Client: My target is a helix-turn-helix transcriptional regulator from Methylopumilus: MDDKHPLLISACEYIEINLHRKIMILELKQHTKCSERTLQLIFKKHLNKSPFQYIEEQRLLKAHELIKQYKQSKKITDIAHEAGFRHLGRFSVKFKKRFGVSASDLAKKDSN

My starting binder is an antibody Fv: VH: QITLKESGPTLVKPTQTLTLTCTVSGFPGNSQSVHWIRQPPGKALEWLGVISGYTLRYYNAAFMSRLTITKDNSKNQVVLTMNNMDPVDTATYYCARRDLESKSIAYWGQGTLVTVSS VL: DIQMTQSPSSLSASVGDRVTITCKASQDISNLLAWYQQKPGKAPKLLIYDASSRVTGVPDRFSGSGYGTDFTFTISSLQPEDIATYFCQQRYSTPLTFGQGTKLEIK

Predicted structure:
Amino acid sequence: MDDKHPLLISACEYIEINLHRKIMILELKQHTKCSERTLQLIFKKHLNKSPFQYIEEQRLLKAHELIKQYKQSKKITDIAHEAGFRHLGRFSVKFKKRFGVSASDLAKKDSN
Amino acid sequence: QITLKESGPTLVKPTQTLTLTCTVSGFPGNSQSVHWIRQPPGKALEWLGVISGYTLRYYNAAFMSRLTITKDNSKNQVVLTMNNMDPVDTATYYCARRDLESKSIAYWGQGTLVTVSS
Amino acid sequence: DIQMTQSPSSLSASVGDRVTITCKASQDISNLLAWYQQKPGKAPKLLIYDASSRVTGVPDRFSGSGYGTDFTFTISSLQPEDIATYFCQQRYSTPLTFGQGTKLEIK
Repeated sequence: MDDKHPLLISACEYIEINLHRKIMILELKQHTKCSERTLQLIFKKHLNKSPFQYIEEQRLLKAHELIKQYKQSKKITDIAHEAGFRHLGRFSVKFKKRFGVSASDLAKKDSN
Repeated sequence: QITLKESGPTLVKPTQTLTLTCTVSGFPGNSQSVHWIRQPPGKALEWLGVISGYTLRYYNAAFMSRLTITKDNSKNQVVLTMNNMDPVDTATYYCARRDLESKSIAYWGQGTLVTVSS
Repeated sequence: DIQMTQSPSSLSASVGDRVTITCKASQDISNLLAWYQQKPGKAPKLLIYDASSRVTGVPDRFSGSGYGTDFTFTISSLQPEDIATYFCQQRYSTPLTFGQGTKLEIK
């Protein structure tokens, strides 16, 4: 498992480049040339997350960054889409759970 | 067009902290995943570490105690910080990036020579 | 750490010669090896990845082969612009490690 750091790095770089769109497990398997089981094991061992949990965390962190950058100059729906979320309701619930504040409150807080 | 460029001091005194900035542009998805690699004069390249996404960071164990890689996505910058510099750390420092298709490091900055001396 | 050992350390050849450089890994790295060209004062340039795949735009005279621990890089007909240091690099495990290089000169 220690020899699989480059596979993890490769998967994470692929995820970062494609974060804006849906990422299928098949394309991660093809990119890394390893099985879904191997992907699950390396992500769990090194990041304590499944590949999809890692993707969600990256999207939430990207949305958080974009909100602080744009504040109220860009609609929350557009920021969520830019971060790779397809459903605003799911985004809102996940964002508040992750950061303790709503996306709209964060945008107002940084503006004031 | 994909570019990387290192900037920072070219002369550092022993025990000081080196801070180098890599400015990155043109990568798909505005990705700022960067590897830091150095080359001491006349010697082999040494991989220092990588940063990817918001949370992934790996450092070469040989440098891990004094090495930090951070990034500021709003400025398209990745920052290398290396504490307690020593004359043996004199090298050309590169920031570089993997090509997605080849999965090999294919995009390199021009490099910056950092000399560590009194 | 995986050590990459190149031979020869330097090489002098004439234009038109076939040049061969070898790289040995201290453990099995599958085909996860790249070859780079580095000219003085310049950043490395990737020529070959995954042991034998040539980067688009790299001339046909450059080729690579090997699997496991033993790898070969070949220039089929040396050209004057090929003066450089050539080195291998493994991507099987971290830290990523590089060969010490082969300095190629023209007679």

Where do they meet?

Consultant: On a mostly helical surface. I mark binder residues HC or LC, for heavy or light chain, numbered sequentially along each; unmarked residues are the target's. HC CDR2 covers L8, I9 and C12 and reaches Q58, L61, K62 and E65. Polar HC residues engage E13 and E16, HC CDR3 extends to H31, and LC CDR3 meets D3, H5 and P6. All structures and binding outcomes here are computed, not measured.

Client: How does the mutant with HC S52R and LC S93A bind compared with the start?

Consultant: Far more weakly, by prediction, so the start remains our reference. HC S52 hydrogen-bonds to E16, while LC S93 only grazes D3 and P6. The mutant cannot be placed reliably, leaving its contacts unknown. Arginine may be too bulky at HC 52, but this pair does not isolate it.

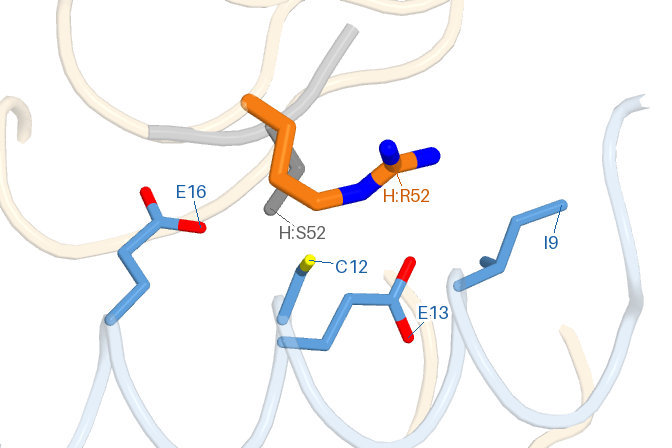
HC S52R, with the old side chain gray, the new one orange, and target I9, C12, E13 and E16 blue. Here and below, any dashes link polar atoms that lie close in one sampled model; the discussion ignores those that don't recur across predictions.

Client: Does HC Y58T with LC Y92G sacrifice binding strength?

Consultant: No, predicted strength improves, and this becomes the reference. HC Y58 lies against H5, L8 and I9, whereas threonine just brushes I9. LC Y92 rests on D3, whereas glycine hardly reaches P6. Thinner contacts don't explain a gain, though one of the rings may fit awkwardly.

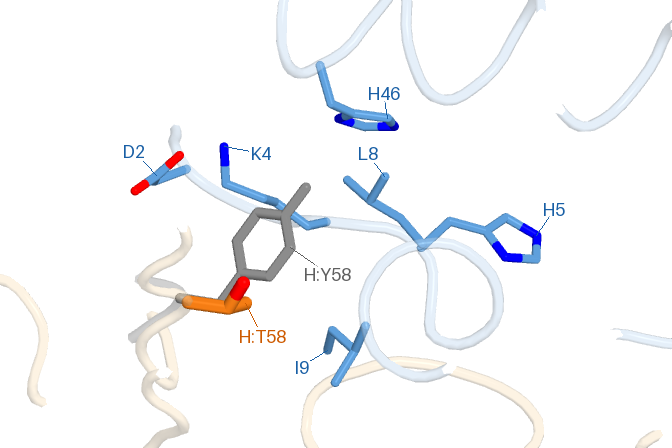
HC Y58T beside target H5, L8, I9 and H46.

Client: Tell me if HC S52V compromises binding.

Consultant: It doesn't; it strengthens modelled binding and is carried forward. In the current reference, HC S52 only skims C12, E13, E16 and target Y54. Valine settles against C12 and E13, and HC P28 gains contact with I17, although HC S33 leaves E13 and HC G53 loses its backbone hydrogen bond to E16. A compact nonpolar group probably fills this space better.

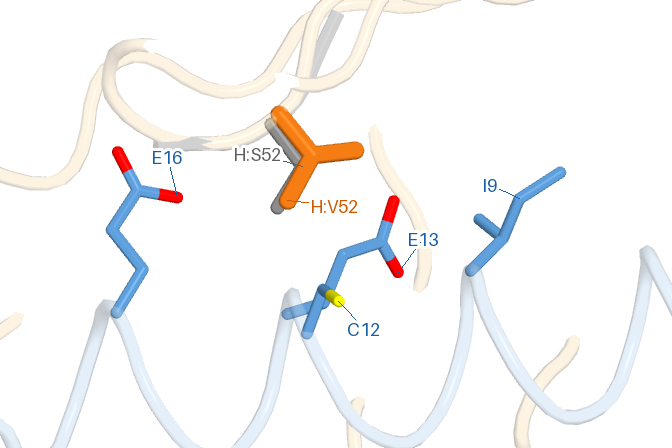
HC S52V among target I9, C12, E13 and E16.

Client: Would HC S33W with HC K103P make the binder better?

Consultant: Probably not; the prediction looks worse, so neither stays. Tryptophan leans on E13 and E16 but gives up serine's hydrogen bond to E16, and HC S31 and HC Q32 lose theirs too. Proline drops lysine's packing on H31 and its bond to that residue's backbone. New links from HC R98 to H31 and LC D50 to K33 apparently fail to compensate.

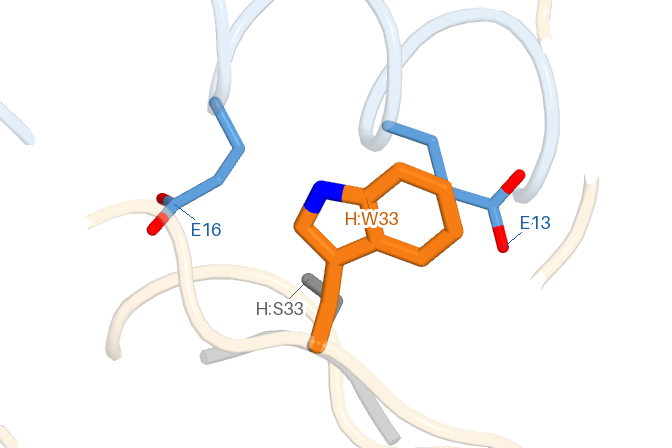
HC S33W next to target E13 and E16.

Client: Suppose someone swaps in HC V52A and HC K103G. Is that an upgrade?

Consultant: No, more of a wash in the predictions, and the reference stands. Alanine makes only glancing contact where valine fits against C12 and E13, and glycine lets go of H31. Meanwhile, HC S33 regains E13 and LC D50 forms a salt bridge with K33. These gains may offset the losses.

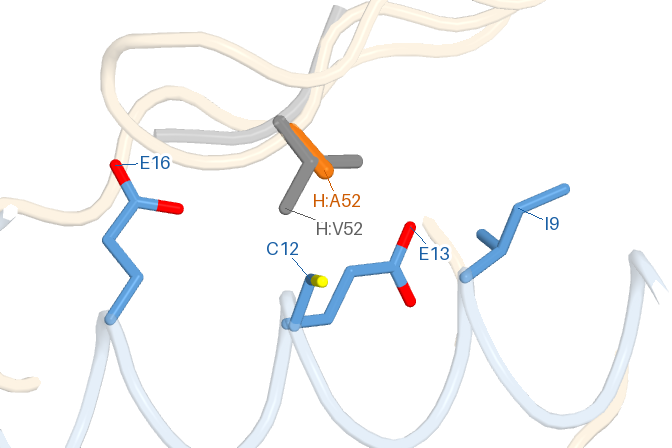
HC V52A with target I9, C12, E13 and E16.

Client: Relative to the reference, is HC P28V with HC V50W tighter or looser?

Consultant: Much looser, as modelled, so both are dropped. HC 28 loses contact with I17. Tryptophan at HC 50 still meets I9, as valine does, and HC S33 gains a backbone bond to E16. However, HC H35 loses its hydrogen bond to E13, and LC T94 comes off P6. The large ring may be displacing its neighbours.

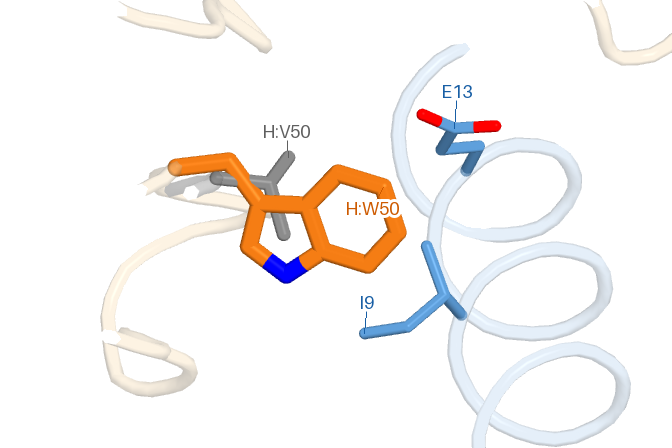
HC V50W near target I9 and E13.

Client: Describe how HC T55F binds compared with the reference.

Consultant: It is predicted to bind more weakly, so threonine stays. HC T55 hydrogen-bonds to Q58. Phenylalanine instead spreads across target L47, K49, Y54, E57 and L61, while HC K103 loses its bond to the H31 backbone. I infer that a well-placed polar group is worth more here than broad nonpolar contact.

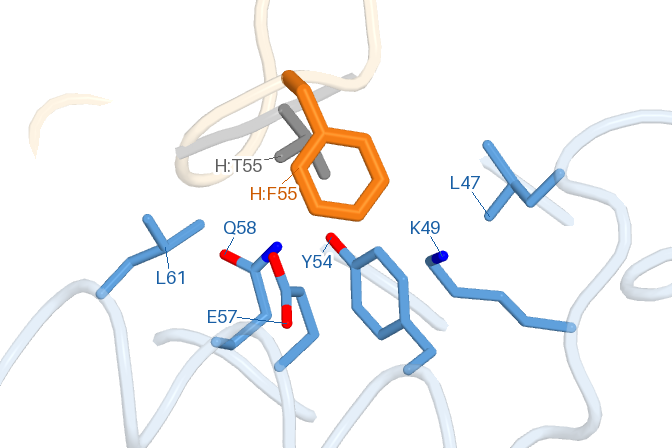
HC T55F amid target L47, K49, Y54, E57, Q58 and L61.

Client: Do HC P28W and LC D28Y cost any binding strength?

Consultant: Yes, a great deal of predicted strength, and neither is kept. Tryptophan gives up proline's contact with I17 and finds no lasting partner, and the bond from HC K103 to H31 disappears. LC 28 has no stable target contact in either form. These modest losses don't fully explain so large a drop.

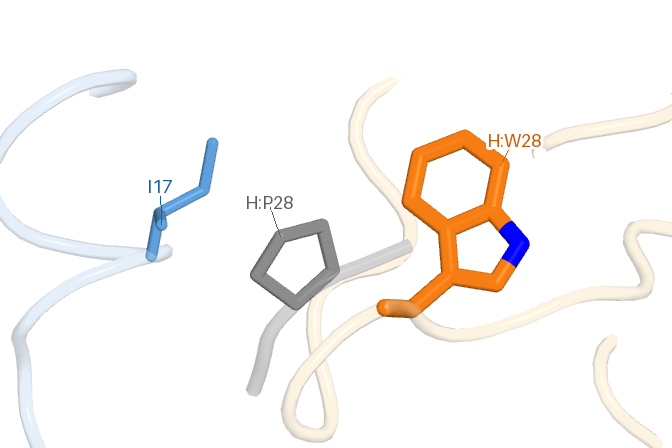
HC P28W shown with target I17.

Client: Tell me whether HC T58I with HC I105F compromises binding.

Consultant: It doesn't; computed binding strengthens, making this the new reference. HC T58 by now rests on H5, and isoleucine adds I9, a natural partner for a hydrophobic side chain. HC 105 makes no steady contact before or after, so any contribution is probably indirect, and I can't divide the credit.

Elsewhere, backbone hydrogen bonds form from HC G29 to K62 and HC S33 to E16, and HC K103 reaches S10. In exchange, HC P28 leaves I17, and E16 loses its hydrogen bond with HC S31 and its salt bridge with HC K71.

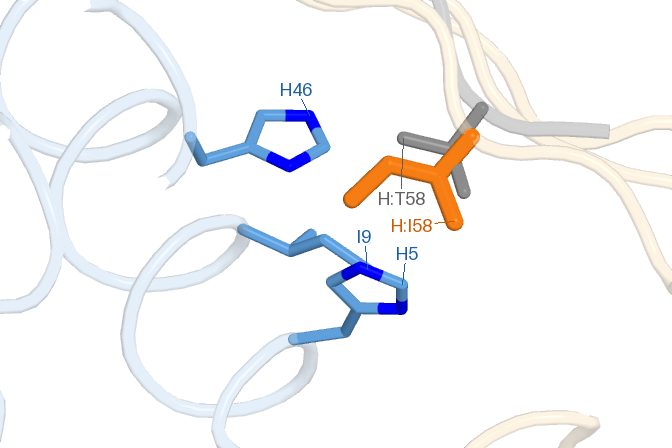
HC T58I alongside target H5, I9 and H46.

Client: Would HC Y54V plus LC T94K improve the binder?

Consultant: Probably not; it looks far worse in the model, and the reference holds. Valine keeps the backbone bond to Q58 and touches L61 and E65, but lacks tyrosine's packing on Q58 and K62 and its hydrogen bond to E65. LC T94 hydrogen-bonds to D3 and H5 and sits against H5 and P6, whereas lysine merely rests on D3. HC L56 also leaves I9, and HC R98 and HC K103 leave S10. Either change could be responsible.

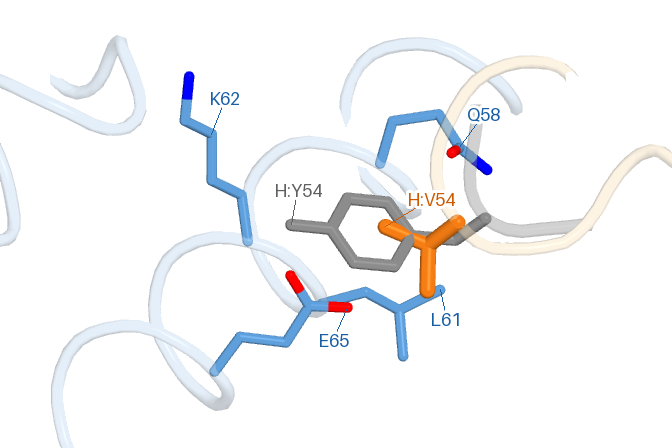
HC Y54V facing target Q58, L61, K62 and E65.

Client: Suppose LC S93G goes in alone. Would that upgrade binding?

Consultant: No, it is expected to be about even, so serine remains. Its hydrogen bond to D3 disappears, and glycine only brushes P6. That bond therefore seems to contribute little.

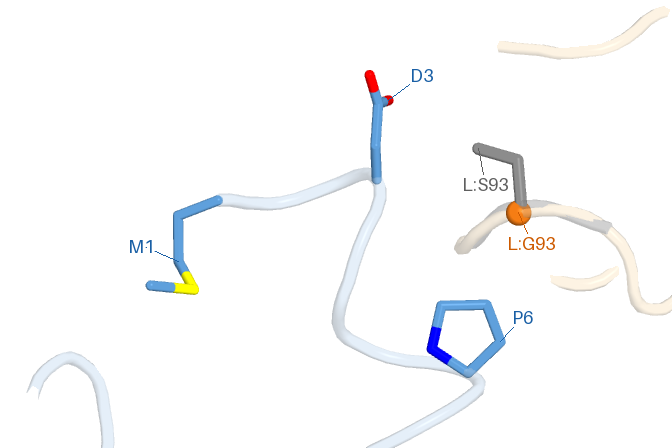
LC S93G near target M1, D3 and P6.

Client: Is the mutant with HC S31Y and HC I58R a tighter or a looser binder?

Consultant: Looser, by prediction, and it is set aside. Locally, both add contacts: tyrosine keeps E16, reaches I17 and hydrogen-bonds to K62, while arginine keeps H5 and I9 and adds a bond to H5. But LC T94 loses its own bond to H5, and HC R98 and HC K103 lose S10. The larger side chains may gain their contacts at the expense of better ones.

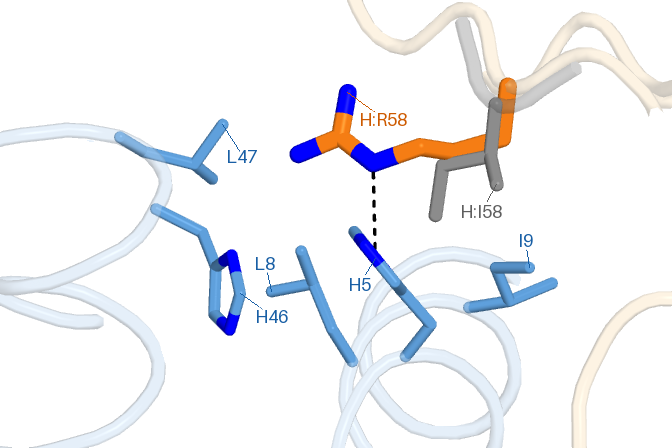
HC I58R with target H5, L8, I9, H46 and L47.

Client: How does HC S33Y with HC Y54Q compare with the reference?

Consultant: Its modelled binding is weaker, so neither carries forward. Tyrosine at HC 33 trades hydrogen bonds to E16 for packing against E13, E16 and I17. Glutamine at HC 54 retains the backbone bond to Q58 and contact with L61, but loses K62 and E65. HC G53 and HC K71 reconnect with E16, and HC S31 meets I17, apparently without making up the difference.

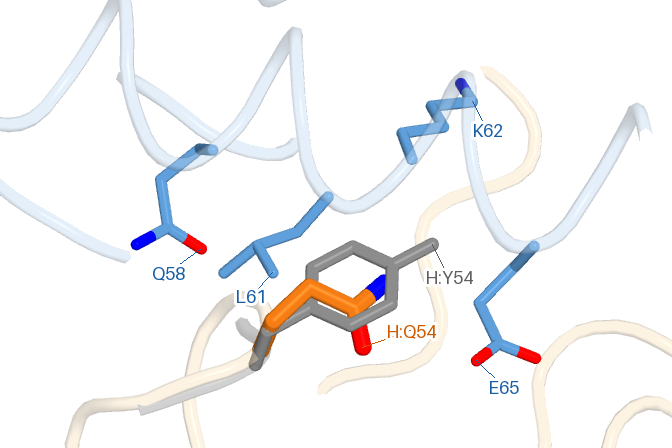
HC Y54Q beside target Q58, L61, K62 and E65.

Client: Does HC G29L with LC G92Y sacrifice strength?

Consultant: Yes, predicted strength falls sharply, and both glycines stay. Leucine loses the backbone bond from HC G29 to K62 and scarcely reaches E16. Tyrosine at LC 92 only skims D3 and P6, as glycine does. HC S31 comes off E16, HC L56 off I9 and LC S93 off D3, though HC G53 and HC K71 regain E16. Glycine allows backbone shapes that other residues resist, which may matter in either loop.

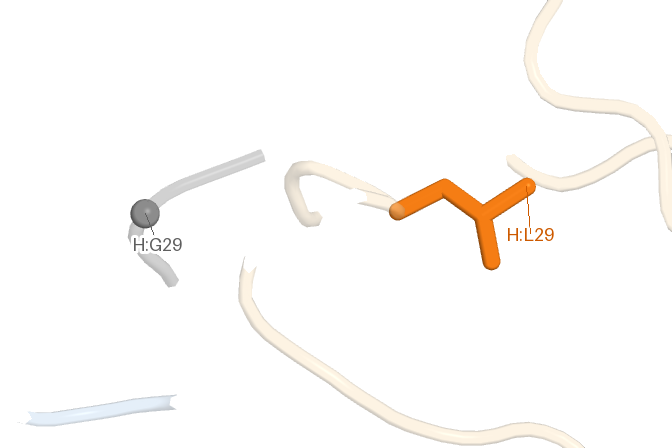
HC G29L, with the old binder laid onto the new pose and no target residue close enough to draw.

Client: Tell me if LC G92R with LC T94K compromises binding.

Consultant: No, predicted binding is about the same, and the reference is unchanged. Arginine forms a salt bridge with D2, which glycine does not reach. Lysine keeps the backbone bond to D3 and contact with H5, but loses P6 and threonine's side-chain hydrogen bonds. HC L56 also loses I9, and LC S93 loses D3. Tolerance of LC T94K here points toward HC Y54V in their earlier pairing, although the new salt bridge could be masking a cost.

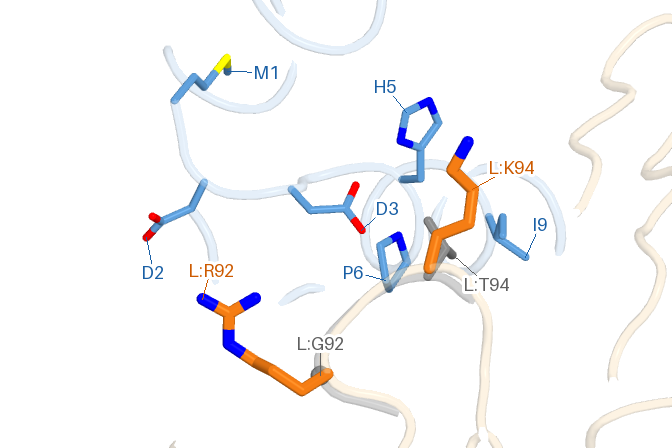
LC T94K and LC G92R with target D2, D3, H5 and P6.

Client: Which design is best overall?

Consultant: The one carrying HC S52V, HC Y58I, HC I105F and LC Y92G relative to the start. It has a confidently modelled interface and is predicted to bind far better than the start. Its sequence is: VH: QITLKESGPTLVKPTQTLTLTCTVSGFPGNSQSVHWIRQPPGKALEWLGVIVGYTLRIYNAAFMSRLTITKDNSKNQVVLTMNNMDPVDTATYYCARRDLESKSFAYWGQGTLVTVSS VL: DIQMTQSPSSLSASVGDRVTITCKASQDISNLLAWYQQKPGKAPKLLIYDASSRVTGVPDRFSGSGYGTDFTFTISSLQPEDIATYFCQQRGSTPLTFGQGTKLEIK

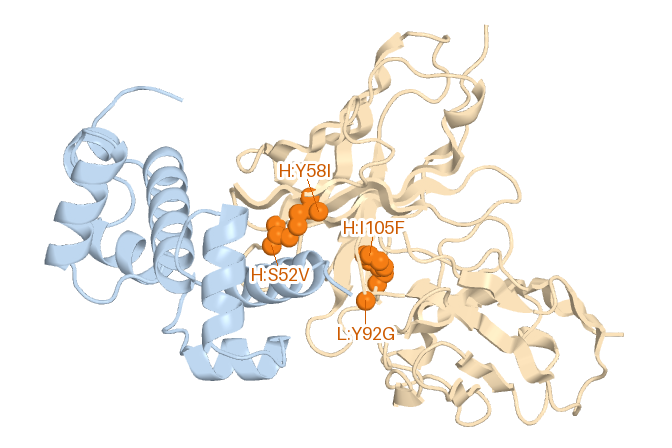
The final complex, with the target pale blue, the binder pale orange and side chains that differ from the start as orange spheres.

Client: What does this target want from a binder?

Consultant: The predictions favor moderately sized aliphatic side chains along the helix from H5 to E13: HC V50, HC V52, HC L56 and HC I58. Of these, only HC V52 has its benefit isolated by a single change.

Around them, they favor polar partners: HC S33 and the HC CDR1 backbone for E16, HC H35 and HC R98 for E13, and HC T55 for Q58. HC Y54 supplies both a ring against Q58, L61 and K62 and a hydrogen bond to E65, while the HC G29 backbone holds K62. HC L100 covers Y14, I17 and H31, though like HC H35, HC L56 and HC R98 it is never varied. LC CDR3 looks more tolerant, accepting glycine at LC 93, or arginine at LC 92 together with lysine at LC 94.

They disfavor phenylalanine at HC 55. With less certainty, because the changes come in pairs, they also argue against aromatics at HC 33, HC 50 or LC 92, arginine at HC 52 or HC 58, and replacing HC P28, HC G29 or HC Y54. Overall, they favor a snug nonpolar fit that preserves the surrounding hydrogen bonds over added bulk.